User: A tryptophan on a β-strand marks the site I'm looking at, on a TfoX N-terminal domain-containing protein from Eubacteriales.

Target: MGYPEDGVVQTWLDALQGLNVRVKKMFGCYCLYCDNQPVGWLHEGVLSLREVGLTYLPDHLKRPSPGDSIQEIPIPLDDCHCLWLPQAVQDTADRRKEQGKGPHERKSRG

Starting nanobody: QVQLVESGGGLVQPGGSLRLSCAASGFILEYEVMTWVRQAPGKGPEWIAVIFGSGATGRTDSTKGRFTISRDNAKNTLYLQMTSLKPEDTALYYCAKDDGSGGELSFDYRGPGTQVTVSS

Folding the sequences together gives this model.
């Protein structure tokens, strides 16, 4: 349920210290933003990072299939101090911005 | 060109149901945090529901579970299913893309809204 959730949210924020991150409380969870891009959300000690095609995440993380209705990678609290985490959050922000707008370059003719 | 265009509002009797739609163009709705917001005359805007880029959702307690946000990524369209409507639900309803600034009710884009009027 979220009883120690404020302390858990702070643990995640501490692990991401050095990035431009903020949380925005939304109906019992916290949306995590990096560089003003929504990169995931925090609930019950899990950071659910938006799937954006990162290739270096460890294999134990559960990846969604492309057809799944929910496209996120749950990252357990035990991983919050892993060295790949800050880069994963920053890269998610960068790719989310690019993917959310799509490539602006149009191919003429097929 | 980013556009959000709501539809599905109208006049309904108390206890009725409506499904609001929000057609998005110019961005991929699935990657964004999308919300439904309502604003009654003389009141401030009120968050109703959120859907995260992953598909996970949240909603305000103030509607007592009567409103459900959803989306169809293939159609790039957001929905708000409203049931058991009450006169206090009368408001302009609009969809919005959250902007990541950290401030509540701060959006990159919002639609012009669709009016829902529940007769008392």
């Amino acid at each position: 349920m979220g009883y120690p959730e404020d302390g858990v949210v702070q643990t995640w924020l501490d692990a991401l210290q050095g990035l431009n991150v903020r949380v925005k409380k939304m109906f019992g969870c916290y949306c995590l933003y990096c560089d003003n891009q929504p990169v995931g959300w925090l609930h019950e000690g899990v950071l659910s990072l938006r799937e954006v095609g990162l290739t270096y995440l460890p294999d134990h993380l559960k990846r969604p299939s492309p057809g799944d209705s929910i496209q996120e990678i749950p990252i357990p609290l035990d991983d919050c101090h892993c060295l790949w985490l800050p880069q994963a959050v920053q890269d998610t922000a960068d790719r989310r911005k690019e993917q959310g707008k799509g490539p602006h370059e149009r191919k003429s003719r097929g | 060109q980013v556009q959000l265009v709501e539809s599905g509002g109208g006049l309904v009797q108390p206890g009725g149901s409506l499904r609001l739609s929000c057609a998005a163009s110019g961005f991929i709705l699935e990657y964004e945090v999308m919300t439904w917001v309502r604003q009654a005359p003389g009141k401030g805007p009120e968050w109703i529901a959120v859907i995260f880029g992953s598909g996970a959702t949240g909603r305000t307690d103030s509607t007592k579970g009567r409103f459900t946000i959803s989306r169809d990524n293939a159609k790039n369209t957001l929905y708000l299913q409203m049931t058991s409507l009450k006169p206090e639900d009368t408001a302009l309803y609009y969809c919005a893309k959250d902007d990541g600034s950290g401030g509540e009710l701060s959006f990159d884009y919002r639609g012009p809204g669709t009016q829902v009027t529940v007769s008392s």

How do they meet?

Reply: Every structure and every effect on binding here is computed, not measured. Numbering runs sequentially along each chain, without an antibody scheme.

That tryptophan, target W41, lies against binder F52 and A56 in CDR2, while target M26 and F27 meet binder W47 and V50. The binder's E30, E32 and D98 form salt bridges with the target's R50, R96 and K24, respectively.

User: Does changing the binder by F27→S/S54→R/D98→W make the association less stable?

Reply: Yes, it is predicted to be far less stable. No reliable pose emerges to show why. Originally, binder S54 hydrogen-bonds to target Q71 and E72, and binder F27 has no steady contact. Tryptophan at 98 also removes the charge that pairs with target K24, a plausible cost.

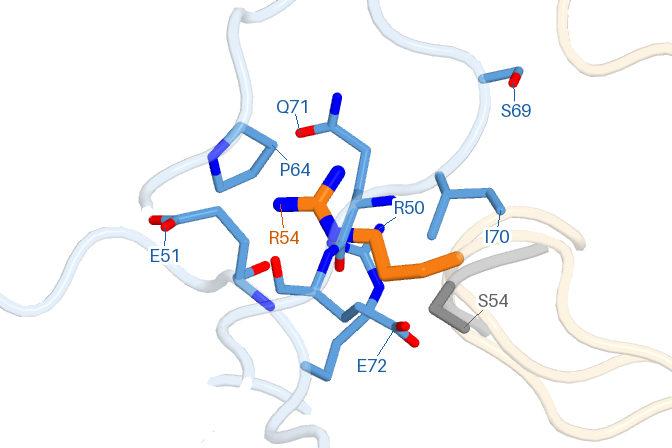
S54→R laid onto the earlier pose near target Q71 and E72, with the old side chain gray, the new one orange and target residues blue. In every panel, a dashed line is a polar contact in that particular model; the description keeps to bonds found in a majority of the models.

User: Which binds more tightly, G53→N/S54→N/S101→D or the starting design?

Reply: The starting design, by a wide predicted margin. There, binder G53 and S101 only graze target R50 and R22, while S54 makes hydrogen bonds. The variant cannot be placed with confidence, so the cause stays open.

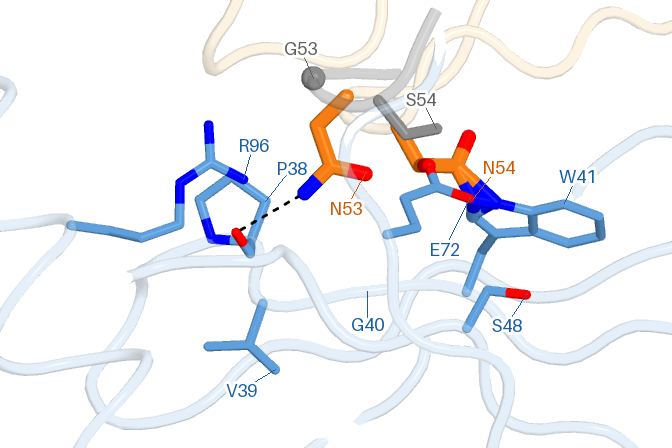
S54→N and G53→N, with target W41, E72 and R96.

User: What does S54→N/G100→R/G103→D do to the strength of the complex?

Reply: It greatly weakens the modelled complex, so the starting design stays. Before the change, binder G100 brushes target Y33 and the G103 backbone bonds to target K24; afterwards there is no dependable pose. All three designs replace S54, which hints that a small hydroxyl suits that spot, though none isolates it.

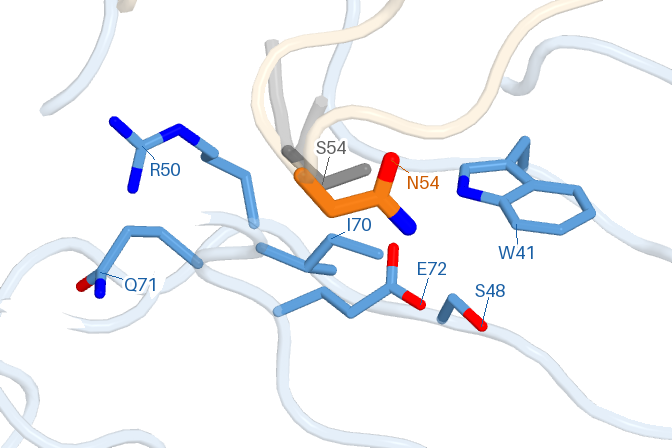
S54→N laid onto the earlier pose, near target I70, Q71 and E72.

User: Quick question: does Y31→L/G102→R/G103→Y improve binding?

Reply: Yes, predicted binding goes up, making this the best design so far. In CDR1, Y31 lies against target R50, Q99 and G100; the smaller leucine rests on R96 and Q99, and its backbone bond switches from R96 to R50. In CDR3, R102 only grazes the target, Y103 keeps the backbone bond to target K24, and D99 gains a salt bridge to that lysine. No single substitution can take the credit.

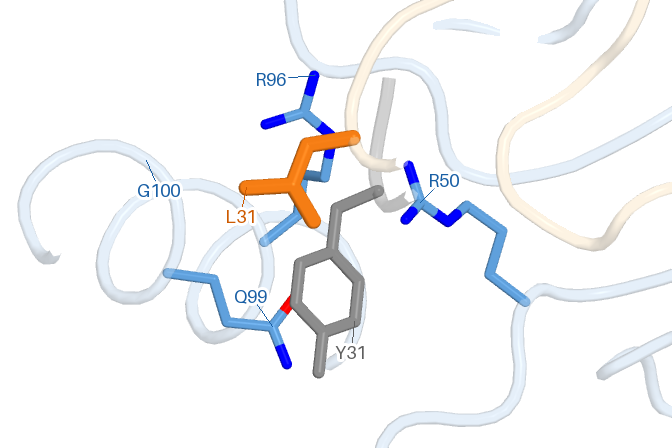
Y31→L among target R50, R96, Q99 and G100.

User: If we add E32→D/F52→L/G100→P, do we lose affinity?

Reply: No, we gain predicted affinity, and all three carry forward. Binder E32 has by now lost steady contact, and D32 restores the bridge to target R96. L52 rests on target W41 as the phenylalanine does. P100 keeps a backbone bond to target R22 and adds packing against Y33 and N36; its ring may also stiffen CDR3. Binder L105 takes over from W47 on target M26, and D99 trades its salt bridge with target K24 for a backbone bond.

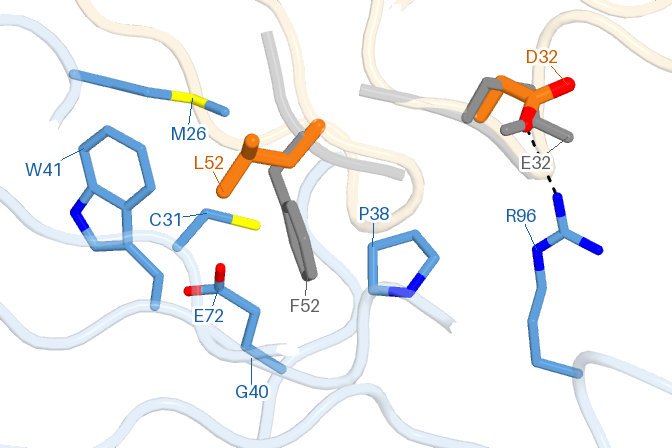
F52→L and E32→D, with target P38, W41 and R96.

User: Is R102→W bad news for binding?

Reply: Yes, predicted binding suffers badly. Binder R102 makes backbone hydrogen bonds to target R22 and K24, and the variant has no trustworthy pose. Those bonds don't explain a side-chain preference, but the bulky indole may disturb the loop shape that permits them.

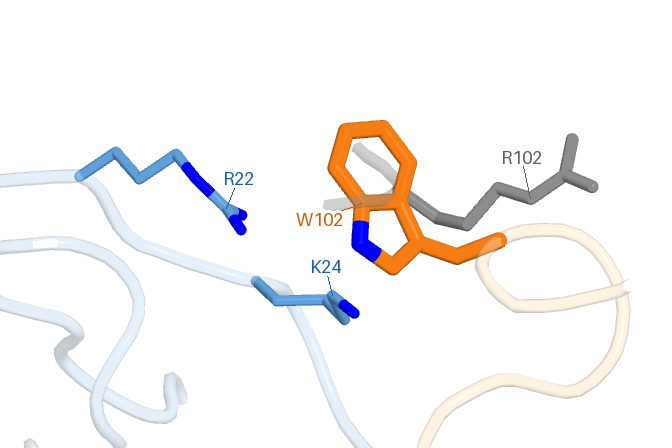
R102→W laid onto the earlier pose, beside target R22 and K24.

User: Does L31→I/V50→I/D98→E destabilize the association?

Reply: Yes, computed stability drops sharply. Binder I31 loses leucine's packing and backbone bond with target R96, lying on Q99 and G100. Yet binder I50 reaches target M26 as well as F27, and E98 keeps the links to target K24 and Y33. The contacts hardly account for so large a drop.

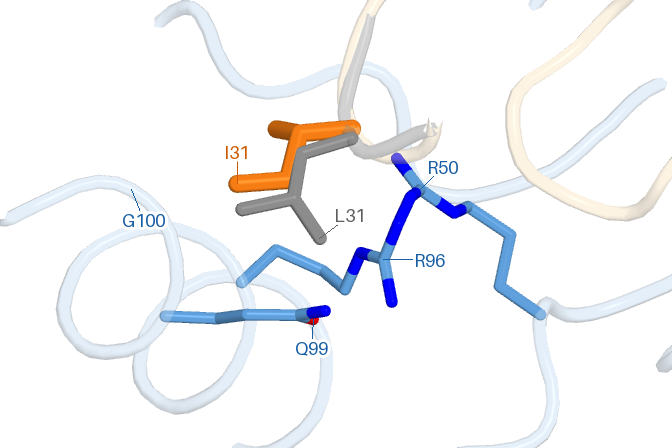
L31→I near target R96, Q99 and G100.

User: Compare G55→Y with the best design so far: which binds more tightly?

Reply: The variant is predicted to, and it becomes the best design so far. Binder G55 merely skims target S69 and I70. Tyrosine lies against target C29 and W41 and hydrogen-bonds to the F27 backbone, so it probably helps by covering nonpolar surface while satisfying a polar group. Nearby, binder L52 gains target P38, T57 replaces T60 on target F27, and the S54 backbone bond moves from target Q71 to E72.

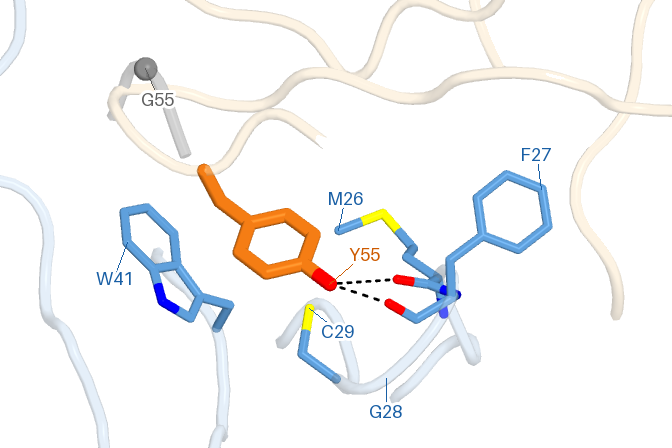
G55→Y, with the old binder laid onto the new pose, near target F27, C29 and W41.

User: What does L52→S/Y55→I/Y103→W do to the complex?

Reply: It weakens it greatly in the prediction. Binder L52 nestles against target C31, P38 and W41, a patch serine scarcely reaches. I55 keeps the packing but loses the bond to target F27, while W103 gains contact with target R22. The CDR2 losses seem the likelier cause.

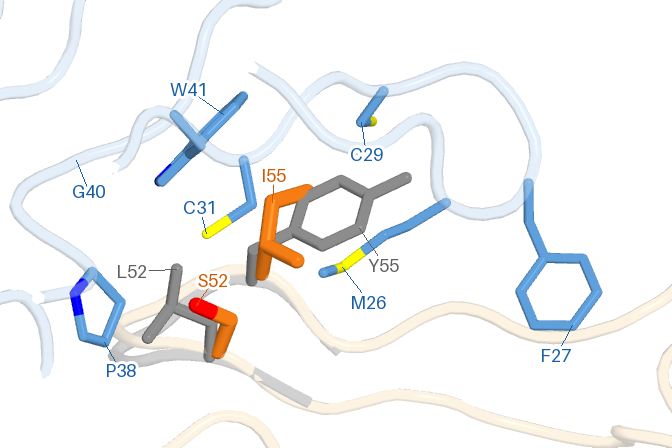
L52→S and Y55→I, with target F27, C31, P38 and W41.

User: Does T57→K/D98→W/P100→E make it bind better?

Reply: No, it is expected to bind far worse. Binder W98 touches target K24 and M26 but gives up aspartate's salt bridge to K24 and hydrogen bond to Y33. E100 loses the backbone bond to target R22, while K57 stays on target F27. Binder E104 and L105 lose contacts too, suggesting a wider disturbance of CDR3.

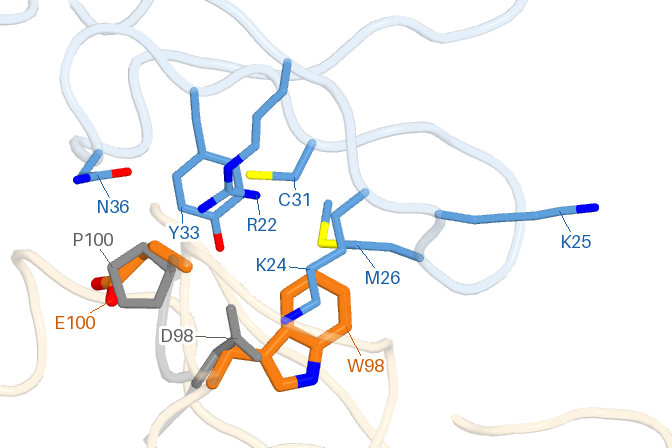
P100→E and D98→W, with target R22, K24, M26 and Y33.

User: If we make D32→E, do we lose affinity?

Reply: No, predicted affinity is about the same, and D32 stays. In this background either acid only brushes target P38, which may be why length matters little.

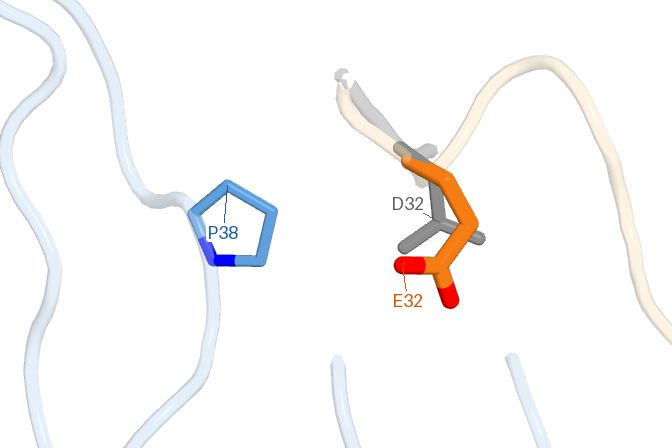
D32→E beside target P38.

User: Is E30→D/P100→G/S101→T bad news?

Reply: Yes, modelled binding suffers. Binder E30 bridges both target R50 and R96, whereas the shorter aspartate holds only R50. G100 gives up proline's packing on target Y33 and N36. Binder T101 and Y103 gain backbone bonds to target K24, but D99 and R102 lose theirs.

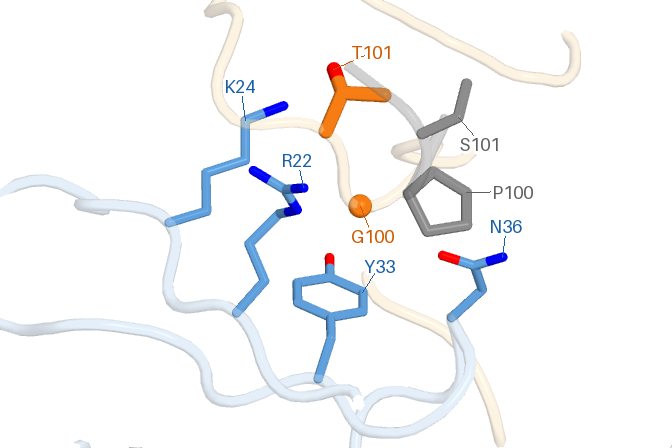
P100→G and S101→T, with target R22, K24, Y33 and N36.

User: Does E30→D/L31→Y/P100→G make the association less stable?

Reply: Yes, predicted stability falls. Binder Y31 adds a backbone bond to target R96, but D30 again misses that arginine. G100 keeps the bond to target R22 without proline's packing. With two substitutions shared with the previous design, the blame can't be divided.

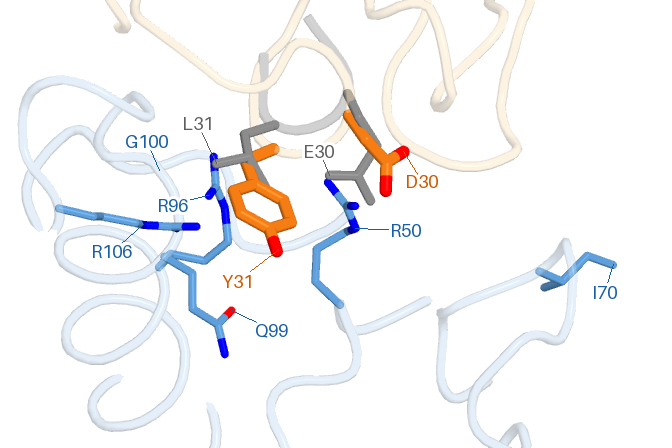
L31→Y and E30→D, with target R50, R96 and Q99.

User: Which binds more tightly, E30→Y/T57→E/L105→Q or the best design so far?

Reply: The best design so far, by prediction. Binder Y30 lies against target R50 but, being neutral, forfeits both salt bridges. E57 and Q105 still touch target F27 and M26, greasy partners that probably suit them poorly. Binder Y55 also shifts its bond from target F27 to G28.

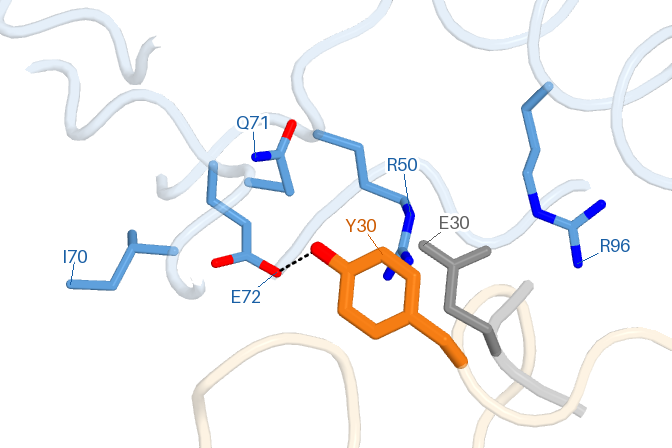
E30→Y near target R50, E72 and R96.

User: What does L31→W/L52→M/P100→Q do to the strength of the complex?

Reply: It lowers the computed strength. Binder W31 adds target R50 and V52 to its contacts, M52 trades target P38 for G40, and Q100 bonds to the target's N36 backbone. Binder V50 loses target M26, but D32 regains R96, so the contacts offer no clear explanation.

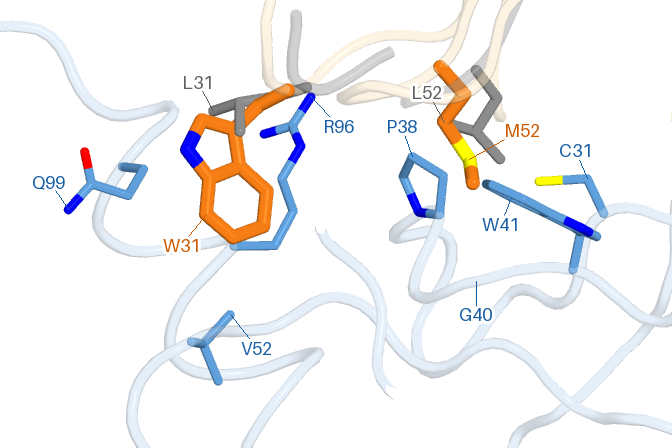
L31→W and L52→M, with target C31, W41, V52 and R96.

User: Does P100→G/S101→G/R102→L improve binding?

Reply: No, predicted binding is worse. Binder G100 loses the packing on target Y33 and N36, position 101 remains marginal, and L102 loses the backbone bond to target K24. Adjacent glycines may loosen the loop. As in the other P100→G designs, binder Y55 also loses its bond to target F27.

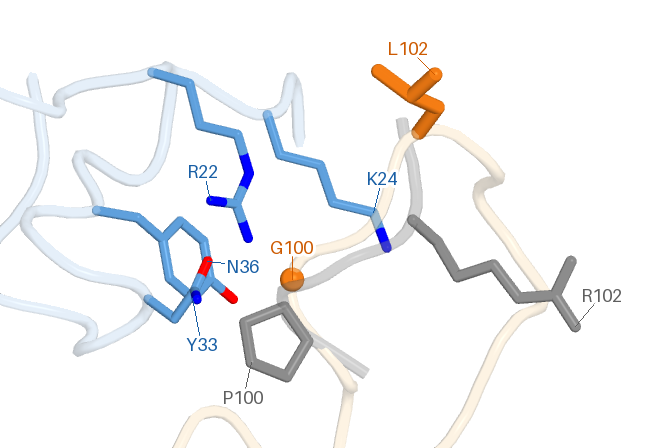
P100→G and R102→L, with target R22, K24, Y33 and N36.

User: Which design is best overall?

Reply: The one carrying Y31→L/E32→D/F52→L/G55→Y/G100→P/G102→R/G103→Y. It is predicted to bind far better than the start, with moderate confidence in the modelled interface.

Its sequence: QVQLVESGGGLVQPGGSLRLSCAASGFILELDVMTWVRQAPGKGPEWIAVILGSYATGRTDSTKGRFTISRDNAKNTLYLQMTSLKPEDTALYYCAKDDPSRYELSFDYRGPGTQVTVSS

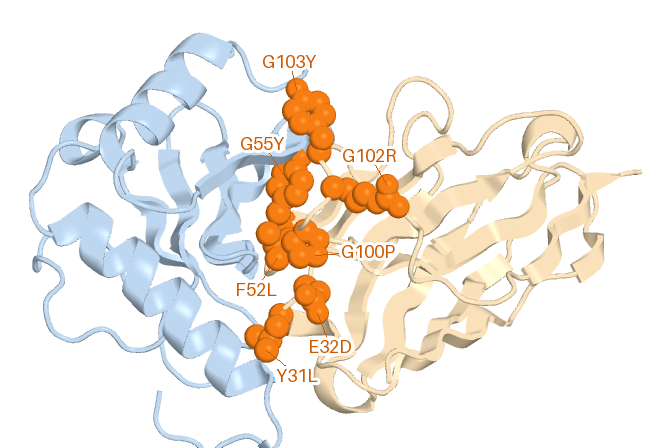
The final complex, target pale blue and binder pale orange, with side chains that differ from the start as orange spheres.

User: So what does this target want from a binder?

Reply: In CDR1, the predictions favor glutamate at 30, long enough to bridge target R50 and R96, beside leucine at 31; either acid serves at 32. In CDR2, they favor leucine at 52 and tyrosine at 55 around target W41, serine at 54 bonding to target E72, and nonpolar cover for target M26 and F27. In CDR3, they favor aspartate at 98 and backbone bonds around target K24, proline at 100 against target Y33 and N36, and arginine at 102.

The firmest evidence is for tyrosine at 55 and against tryptophan at 102, since each is changed alone. The combined substitutions argue more tentatively against replacing S54, D98 or P100, shortening or neutralizing E30, and assuming that larger side chains with extra contacts will help.